Side-chain substitutions in a minibinder for a phage small terminase subunit-like protein

The target is a phage small terminase subunit-like protein from Pasteurellaceae, possibly a single domain of it.

Target sequence: MVDYLPWIEGALSAGTGKQDNVLMTWCVWAIDCGEYHLALQIADYAVFHDLRLPEPFTRTLGTMLTEEFADQAKAAAAANQPFEVAYLEQVQRITADCDMPDESRARLLRELGLLLTDKNPEQALAYLERALGLNQSIGVKGDIKKLRKQLNKSDE

Starting binder: NEEEEEEEEEEKKLSKKILKTARVRFPIFLKFMKKLNPEVAEKMLKEYEKYDKELDKVKDDLKKVRKLQKKLHRKVKKLLEKYFEENQ

This is the structural model for those sequences.
Amino acid sequence: MVDYLPWIEGALSAGTGKQDNVLMTWCVWAIDCGEYHLALQIADYAVFHDLRLPEPFTRTLGTMLTEEFADQAKAAAAANQPFEVAYLEQVQRITADCDMPDESRARLLRELGLLLTDKNPEQALAYLERALGLNQSIGVKGDIKKLRKQLNKSDE
Amino acid sequence: NEEEEEEEEEEKKLSKKILKTARVRFPIFLKFMKKLNPEVAEKMLKEYEKYDKELDKVKDDLKKVRKLQKKLHRKVKKLLEKYFEENQ
Repeated sequence: MVDYLPWIEGALSAGTGKQDNVLMTWCVWAIDCGEYHLALQIADYAVFHDLRLPEPFTRTLGTMLTEEFADQAKAAAAANQPFEVAYLEQVQRITADCDMPDESRARLLRELGLLLTDKNPEQALAYLERALGLNQSIGVKGDIKKLRKQLNKSDE
Repeated sequence: NEEEEEEEEEEKKLSKKILKTARVRFPIFLKFMKKLNPEVAEKMLKEYEKYDKELDKVKDDLKKVRKLQKKLHRKVKKLLEKYFEENQ
């Protein structure tokens, strides 16, 4: 269960979009701690207002969100821990118009695809194909092959 | 089997990165918090020191690390809420 504070929701709703280094660094640290719901609330506000990460961070906010959430999902998978695909779907939505390296976006799309293989194999395939298109070395060719075979059997 | 070995090394690298970044990023957050309210920041630091001590005992188990991280975050969040209430 995500620990949700009503005052933070109210504070963000009333916020004028001023740069807030406590808020921005709290967002980054919340991701590190697995507090994804709160991190995404802050991220949605911060991206909407075009807020920036303060020094010593050097990445853009969109790149940071994309890479850090992808890393968390990958680490959870390696540890046989569940990860809610909805968190990655929210990152994708929030960062849809953000500029970032193709390799960074490919990492997010890979994790989205891998999490959806059982629940929505057609969408999983689409995500993995997009990831491969952005980064030929991302390591999803085997997963794509399996999904294509599965979906062909279902069609026939 | 070079691809399997690379994937395993990358997964271990990711686990170490997550542990290391949490230890690096809390001080960054705390630096800005100290500017706003040194008393609250000192309380946050004391909670972090308890967490950091426990972290060394479980650092090879991502599930246990996650549990400790969420516990620390909850305690820091309560202190931050108190700060916002005092600065209404």

All structures and effects on binding described here are computed, not measured.

The starting binder serves as the reference for a mutant carrying A22→S and F29→Q, both in its first helix. A22 only grazes the target's W29 and D32, while F29 rests against the target's T25 and W26. Computed binding goes down sharply. Q29 lies against the target's T25 and W29, S22 makes no lasting contact, and the binder shifts, losing contacts elsewhere. A polar amide is probably a poor stand-in for a phenyl ring beside tryptophan, although the serine may share the blame.

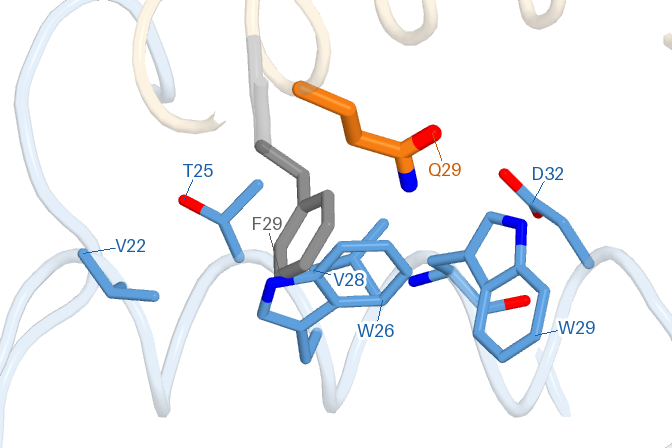
F29→Q near the target's T25, W26 and W29, with the old side chain gray, the new one orange and target residues blue. Throughout, dashed lines are the polar contacts of just the one model drawn; a bond that most other predictions lack is treated as absent in the text.

The next mutant combines E10→R and I28→G in the same helix. E10 has no steady partner, whereas I28 leans on the target's loop residues P56 and F57. The mutant scores far below the reference. No reliable bound arrangement emerges, so there are no new contacts to inspect. Glycine removes a hydrophobic side chain and tends to destabilize helices, which offers a plausible explanation, but the charge reversal could matter too.

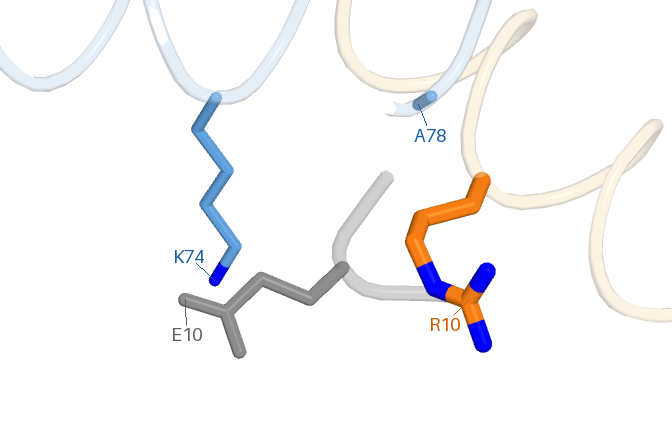
E10→R overlaid on the reference pose, with the target's K74 and A78.

E7→D shortens a binder residue that has no regular contact, and the accompanying L36→M replaces a leucine touching the target's V22. The pair is predicted to weaken binding. Neither new residue holds on to the target. Flexible methionine may settle against valine less well than leucine does, and aspartate is less suited to a helix than glutamate.

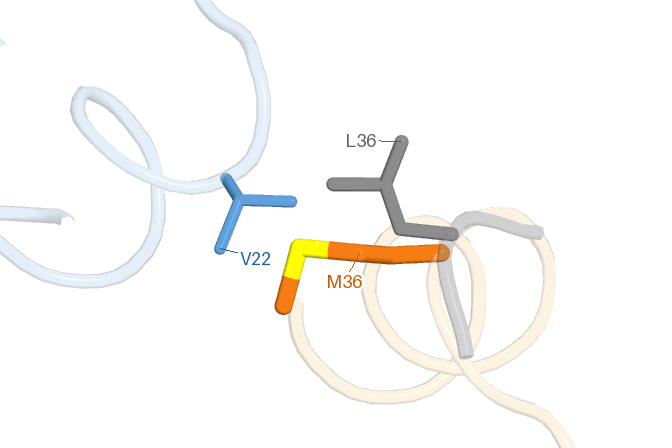
L36→M beside the target's V22.

In the mutant with T21→I and I28→V, the threonine being replaced just brushes the target's D32, and the isoleucine covers the target's P56 and F57. Computed binding is essentially unchanged, and the reference stays. V28 keeps both loop contacts, and I21 reaches the target's W29 and D32, while the binder's R25 loses some packing. Gains and losses may simply cancel.

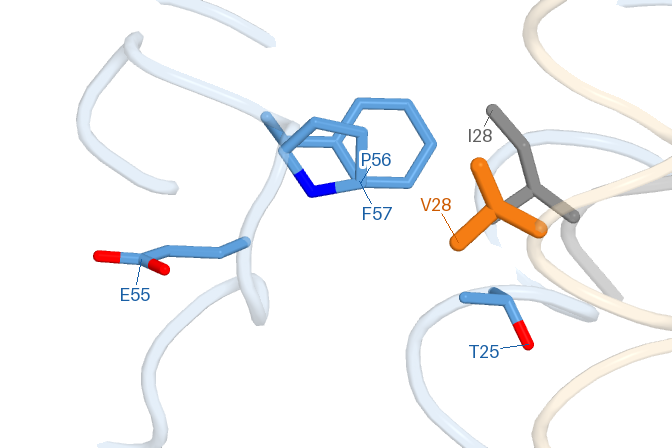
I28→V with the target's P56 and F57.

I18→F and R66→Y place aromatic rings on the binder's first and third helices. I18 lightly touches the target's D32, D71, Q72 and A75. R66 lies against the target's G34 and hydrogen-bonds to its Q72 and the backbone of its D32. Predicted binding falls steeply. F18 meets the target's Q72 and A75, and Y66 its A75, A76, A79 and Q81, but the binder moves and the arginine's hydrogen bonds are gone. The added packing apparently cannot make up for the lost polar anchoring or the displacement.

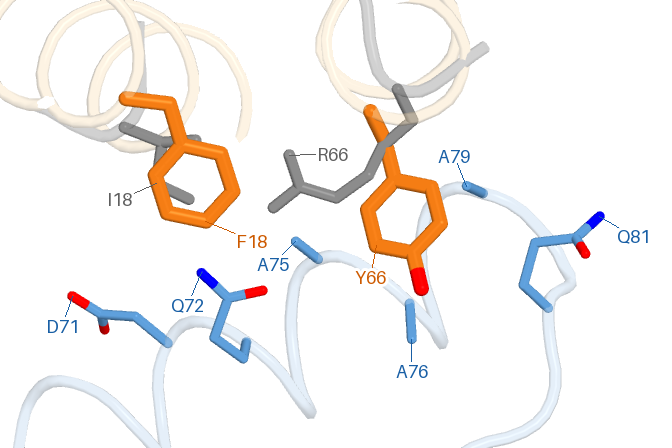
R66→Y and I18→F near the target's Q72, A75 and A79, with the old binder overlaid on the new pose.

Another mutant pairs R25→T with K77→E. R25, in the first helix, forms salt bridges with the target's D32 and E68 and packs against its V28 and F57, close to the like charge of its R59. K77, in the third helix, touches the target's L5 and W26. This mutant scores well below the reference. The prediction gives no dependable complex. Threonine has neither the reach nor the charge to bridge the two acids, a likely cause, though the effect of E77 cannot be separated.

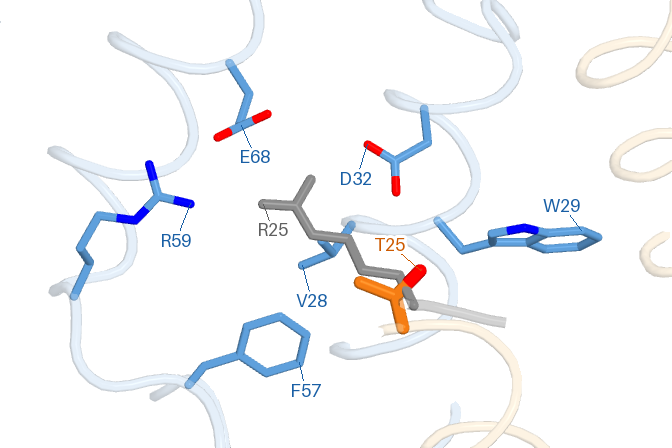
R25→T overlaid on the reference pose, with the target's D32, F57 and E68.

I28→V, at the contact with the target's P56 and F57, now appears with E11→H, which replaces a first-helix glutamate touching the target's A78. Computed binding goes down. V28 again keeps its partners, but H11 has none. Since the valine was tolerated earlier, suspicion falls on position 11, although T21→I could have masked a cost in that mutant.

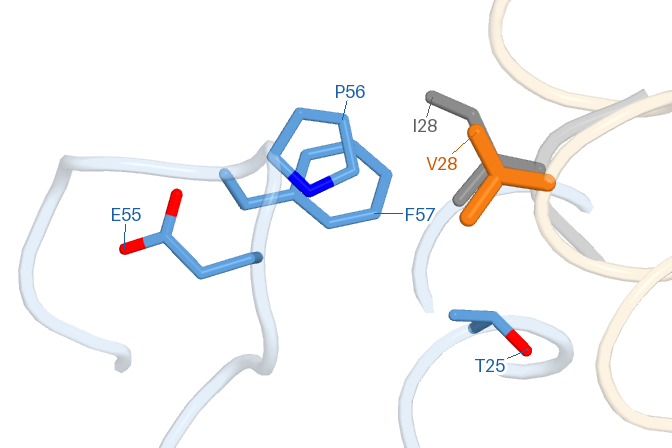
I28→V with the target's T25, P56 and F57.

R25→W and K77→L exchange two positive residues for hydrophobic ones, the arginine bridging the target's D32 and E68 and the lysine lying on its L5 and W26. Together they are predicted to weaken binding greatly. W25 packs against the target's T25, V28 and F57, and L77 against its Y4 and W26. Both find surface to cover, but the salt bridges disappear, suggesting that bulk cannot replace charge at position 25.

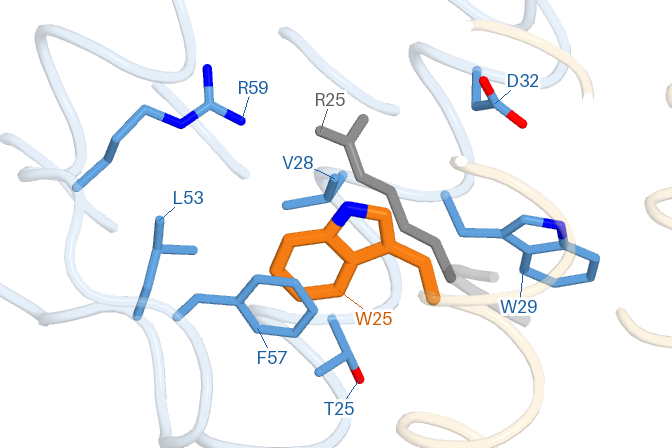
R25→W among the target's V28, D32 and F57.

The mutant with E11→I and A22→V alters the glutamate on the target's A78 and the alanine skimming its W29 and D32. It scores below the reference. I11 loses touch with the target. V22 presses on the target's W29, while the binder's V76 leaves that ring and its R66 loses a backbone hydrogen bond. Valine may crowd the site, and the result also fits a preference for glutamate at position 11.

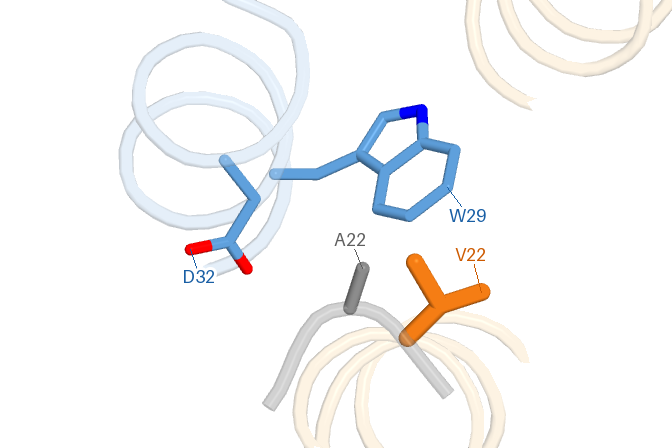
A22→V beside the target's W29 and D32.

I28→K and E81→R each introduce a positive charge. I28 sits on the target's P56 and F57, and E81, late in the third helix, on its L5 and W7. Computed binding drops a long way. No trustworthy pose is found. Given the results with glycine and valine, the loop probably wants a hydrophobic partner at position 28, though R81 may contribute.

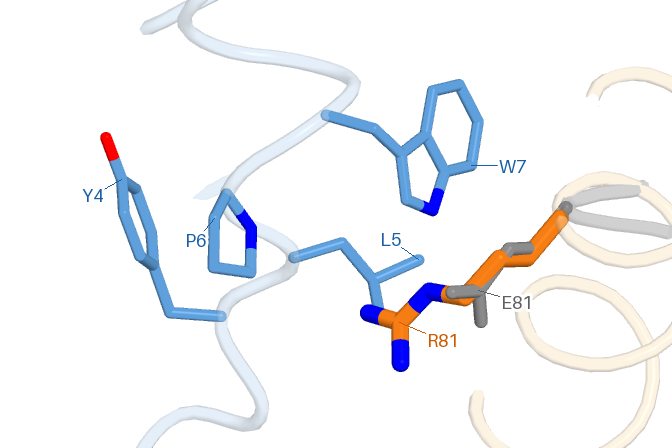
E81→R overlaid on the reference pose, with the target's L5 and W7.

Two third-helix substitutions follow, K70→S and E81→I, where lysine touches the target's G34 and glutamate its L5 and W7. The mutant scores level with the reference and is not kept. S70 barely reaches the target's E35, I81 stays on its W7, and contacts elsewhere are both made and lost. Neither original charge seems essential.

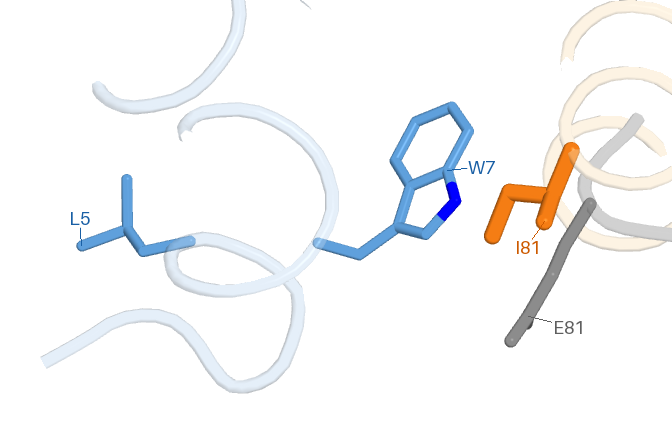
E81→I with the target's L5 and W7.

E10→K and R25→E reverse two charges, one without a steady partner and the other paired with the target's D32 and E68. A large loss of binding is predicted. The binder has no convincing placement. Glutamate at position 25 would face two acids and should be repelled. However, both mutants with a positive residue at position 10 lack a reliable pose, so that change cannot be dismissed.

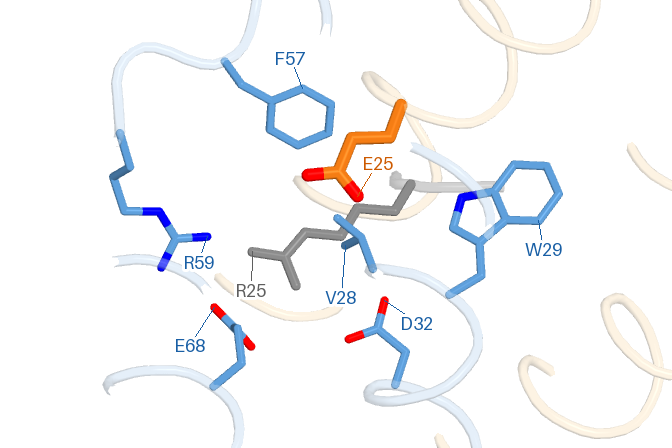
R25→E overlaid on the reference pose, with the target's D32, R59 and E68.

F32→E and M33→F change neighbors in the first helix. F32 contacts the target's N21, V22, T25 and P54, while M33 hardly touches its V22. Computed binding goes up, and this mutant becomes the reference. E32 hydrogen-bonds to the target's N21 and stays against its V22, and F33 remains marginal to the interface. A polar partner may suit the asparagine better than a ring does, but the phenylalanine could also help, perhaps within the binder itself.

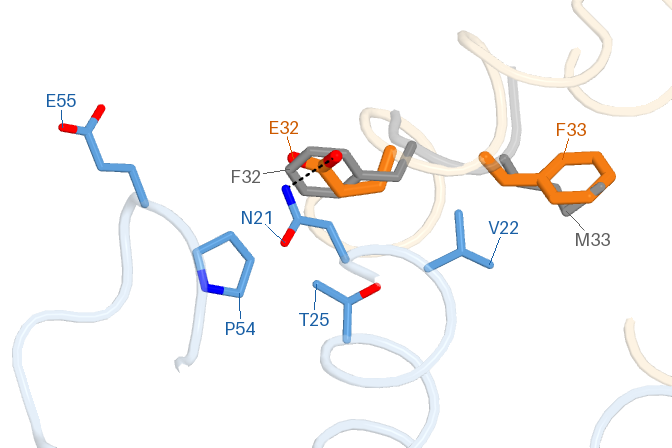
F32→E and M33→F near the target's N21, V22 and T25.

L14→Y and K77→Q are made on this new reference. In it, first-helix L14 touches the target's D71, K74 and A75, and K77 lies on the target's L5 and forms a salt bridge with its D3. The substitutions are predicted to strengthen binding, and both are carried forward into the reference. Y14 spans the target's K74, A75 and A78, Q77 rests on its W26, and the binder's R66 gains a hydrogen bond to the backbone of the target's C33. The broad ring plausibly fits the flat, alanine-rich helix face, though neither substitution can be credited alone.

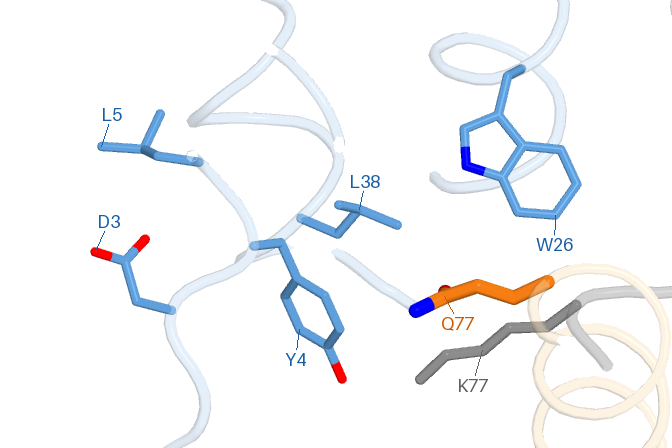
K77→Q with the target's D3, L5 and W26.

R25→K and F29→M are chemically conservative changes to the arginine between the target's D32 and E68 and the ring on its T25 and W26. The mutant scores far below the reference. K25 retains the salt bridge to the target's D32 but loses E68 and F57, while M29 touches the target's T25, W26 and W29. Lysine's single amino group probably cannot cover the span of arginine's guanidinium, and losing the aromatic ring may add to the cost.

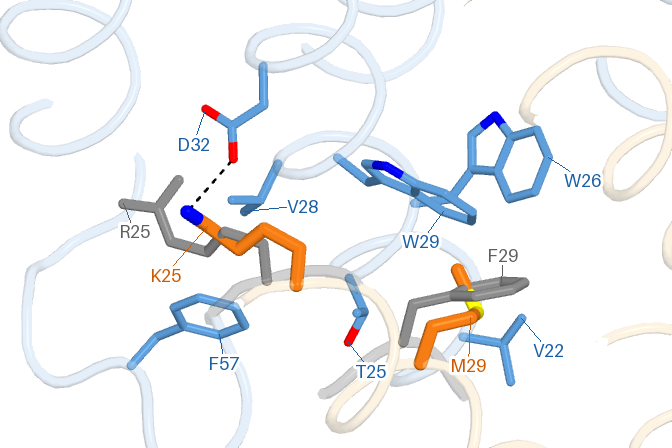
R25→K and F29→M with the target's T25, W26, D32 and F57.

L72→F and V76→A enlarge one third-helix side chain and trim another. Both original residues touch the target's W29, and V76 also meets its W26. Computed binding goes down. F72 stays on the target's W29, but A76 reaches only W26, and the binder's R66 loses its hydrogen bond to the target's C33. The larger ring seems not to compensate for the space valine leaves.

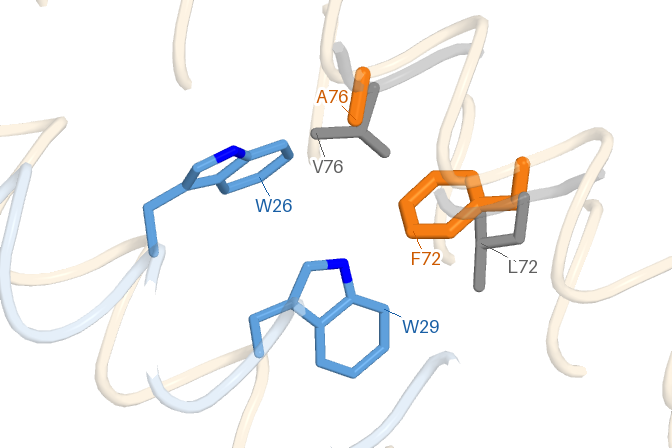
V76→A and L72→F against the target's W26 and W29.

The best design therefore carries L14→Y, F32→E, M33→F and K77→Q. Its modelled interface is confident, and its predicted binding is far above that of the starting binder.

Final binder: NEEEEEEEEEEKKYSKKILKTARVRFPIFLKEFKKLNPEVAEKMLKEYEKYDKELDKVKDDLKKVRKLQKKLHRKVQKLLEKYFEENQ

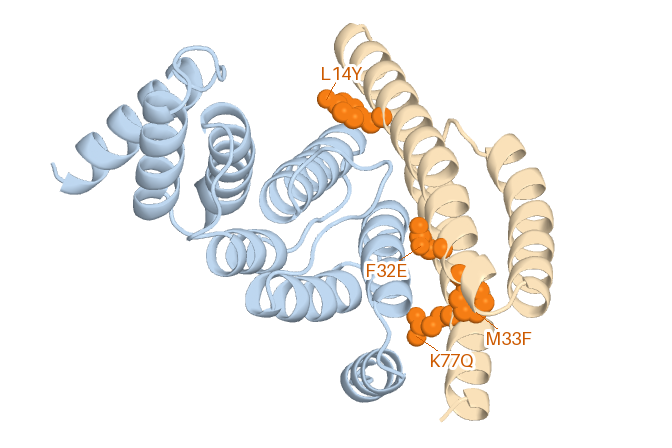
The whole final complex, with the target pale blue, the binder pale orange and side chains that differ from the start as orange spheres.

The predictions favor a binder that joins a few specific polar contacts to close hydrophobic packing, with the caution that every substitution was tested as part of a pair. The most consistent preference is for arginine at binder position 25, bridging the target's D32 and E68. R66 appears to be a second polar anchor, bonding to the target's Q72 and the backbone of its D32 and C33. The target's W26 and W29 are best covered by the binder's F26, F29, L72, H73 and V76, and the target's P56 and F57 by isoleucine or perhaps valine at binder position 28.

Toward the edges, the favored binder has Y14 on the target's alanine-rich helix, E11 nearby, E32 and L36 by the target's N21 and V22, and Q77 on its W26. Binder positions 70 and 81 look more permissive. The predictions argue against any of the tested replacements for R25, even lysine, as well as a non-aromatic residue at 29, glycine or lysine at 28, possibly a positive charge at 10, and extra bulk that comes at the price of salt bridges or hydrogen bonds.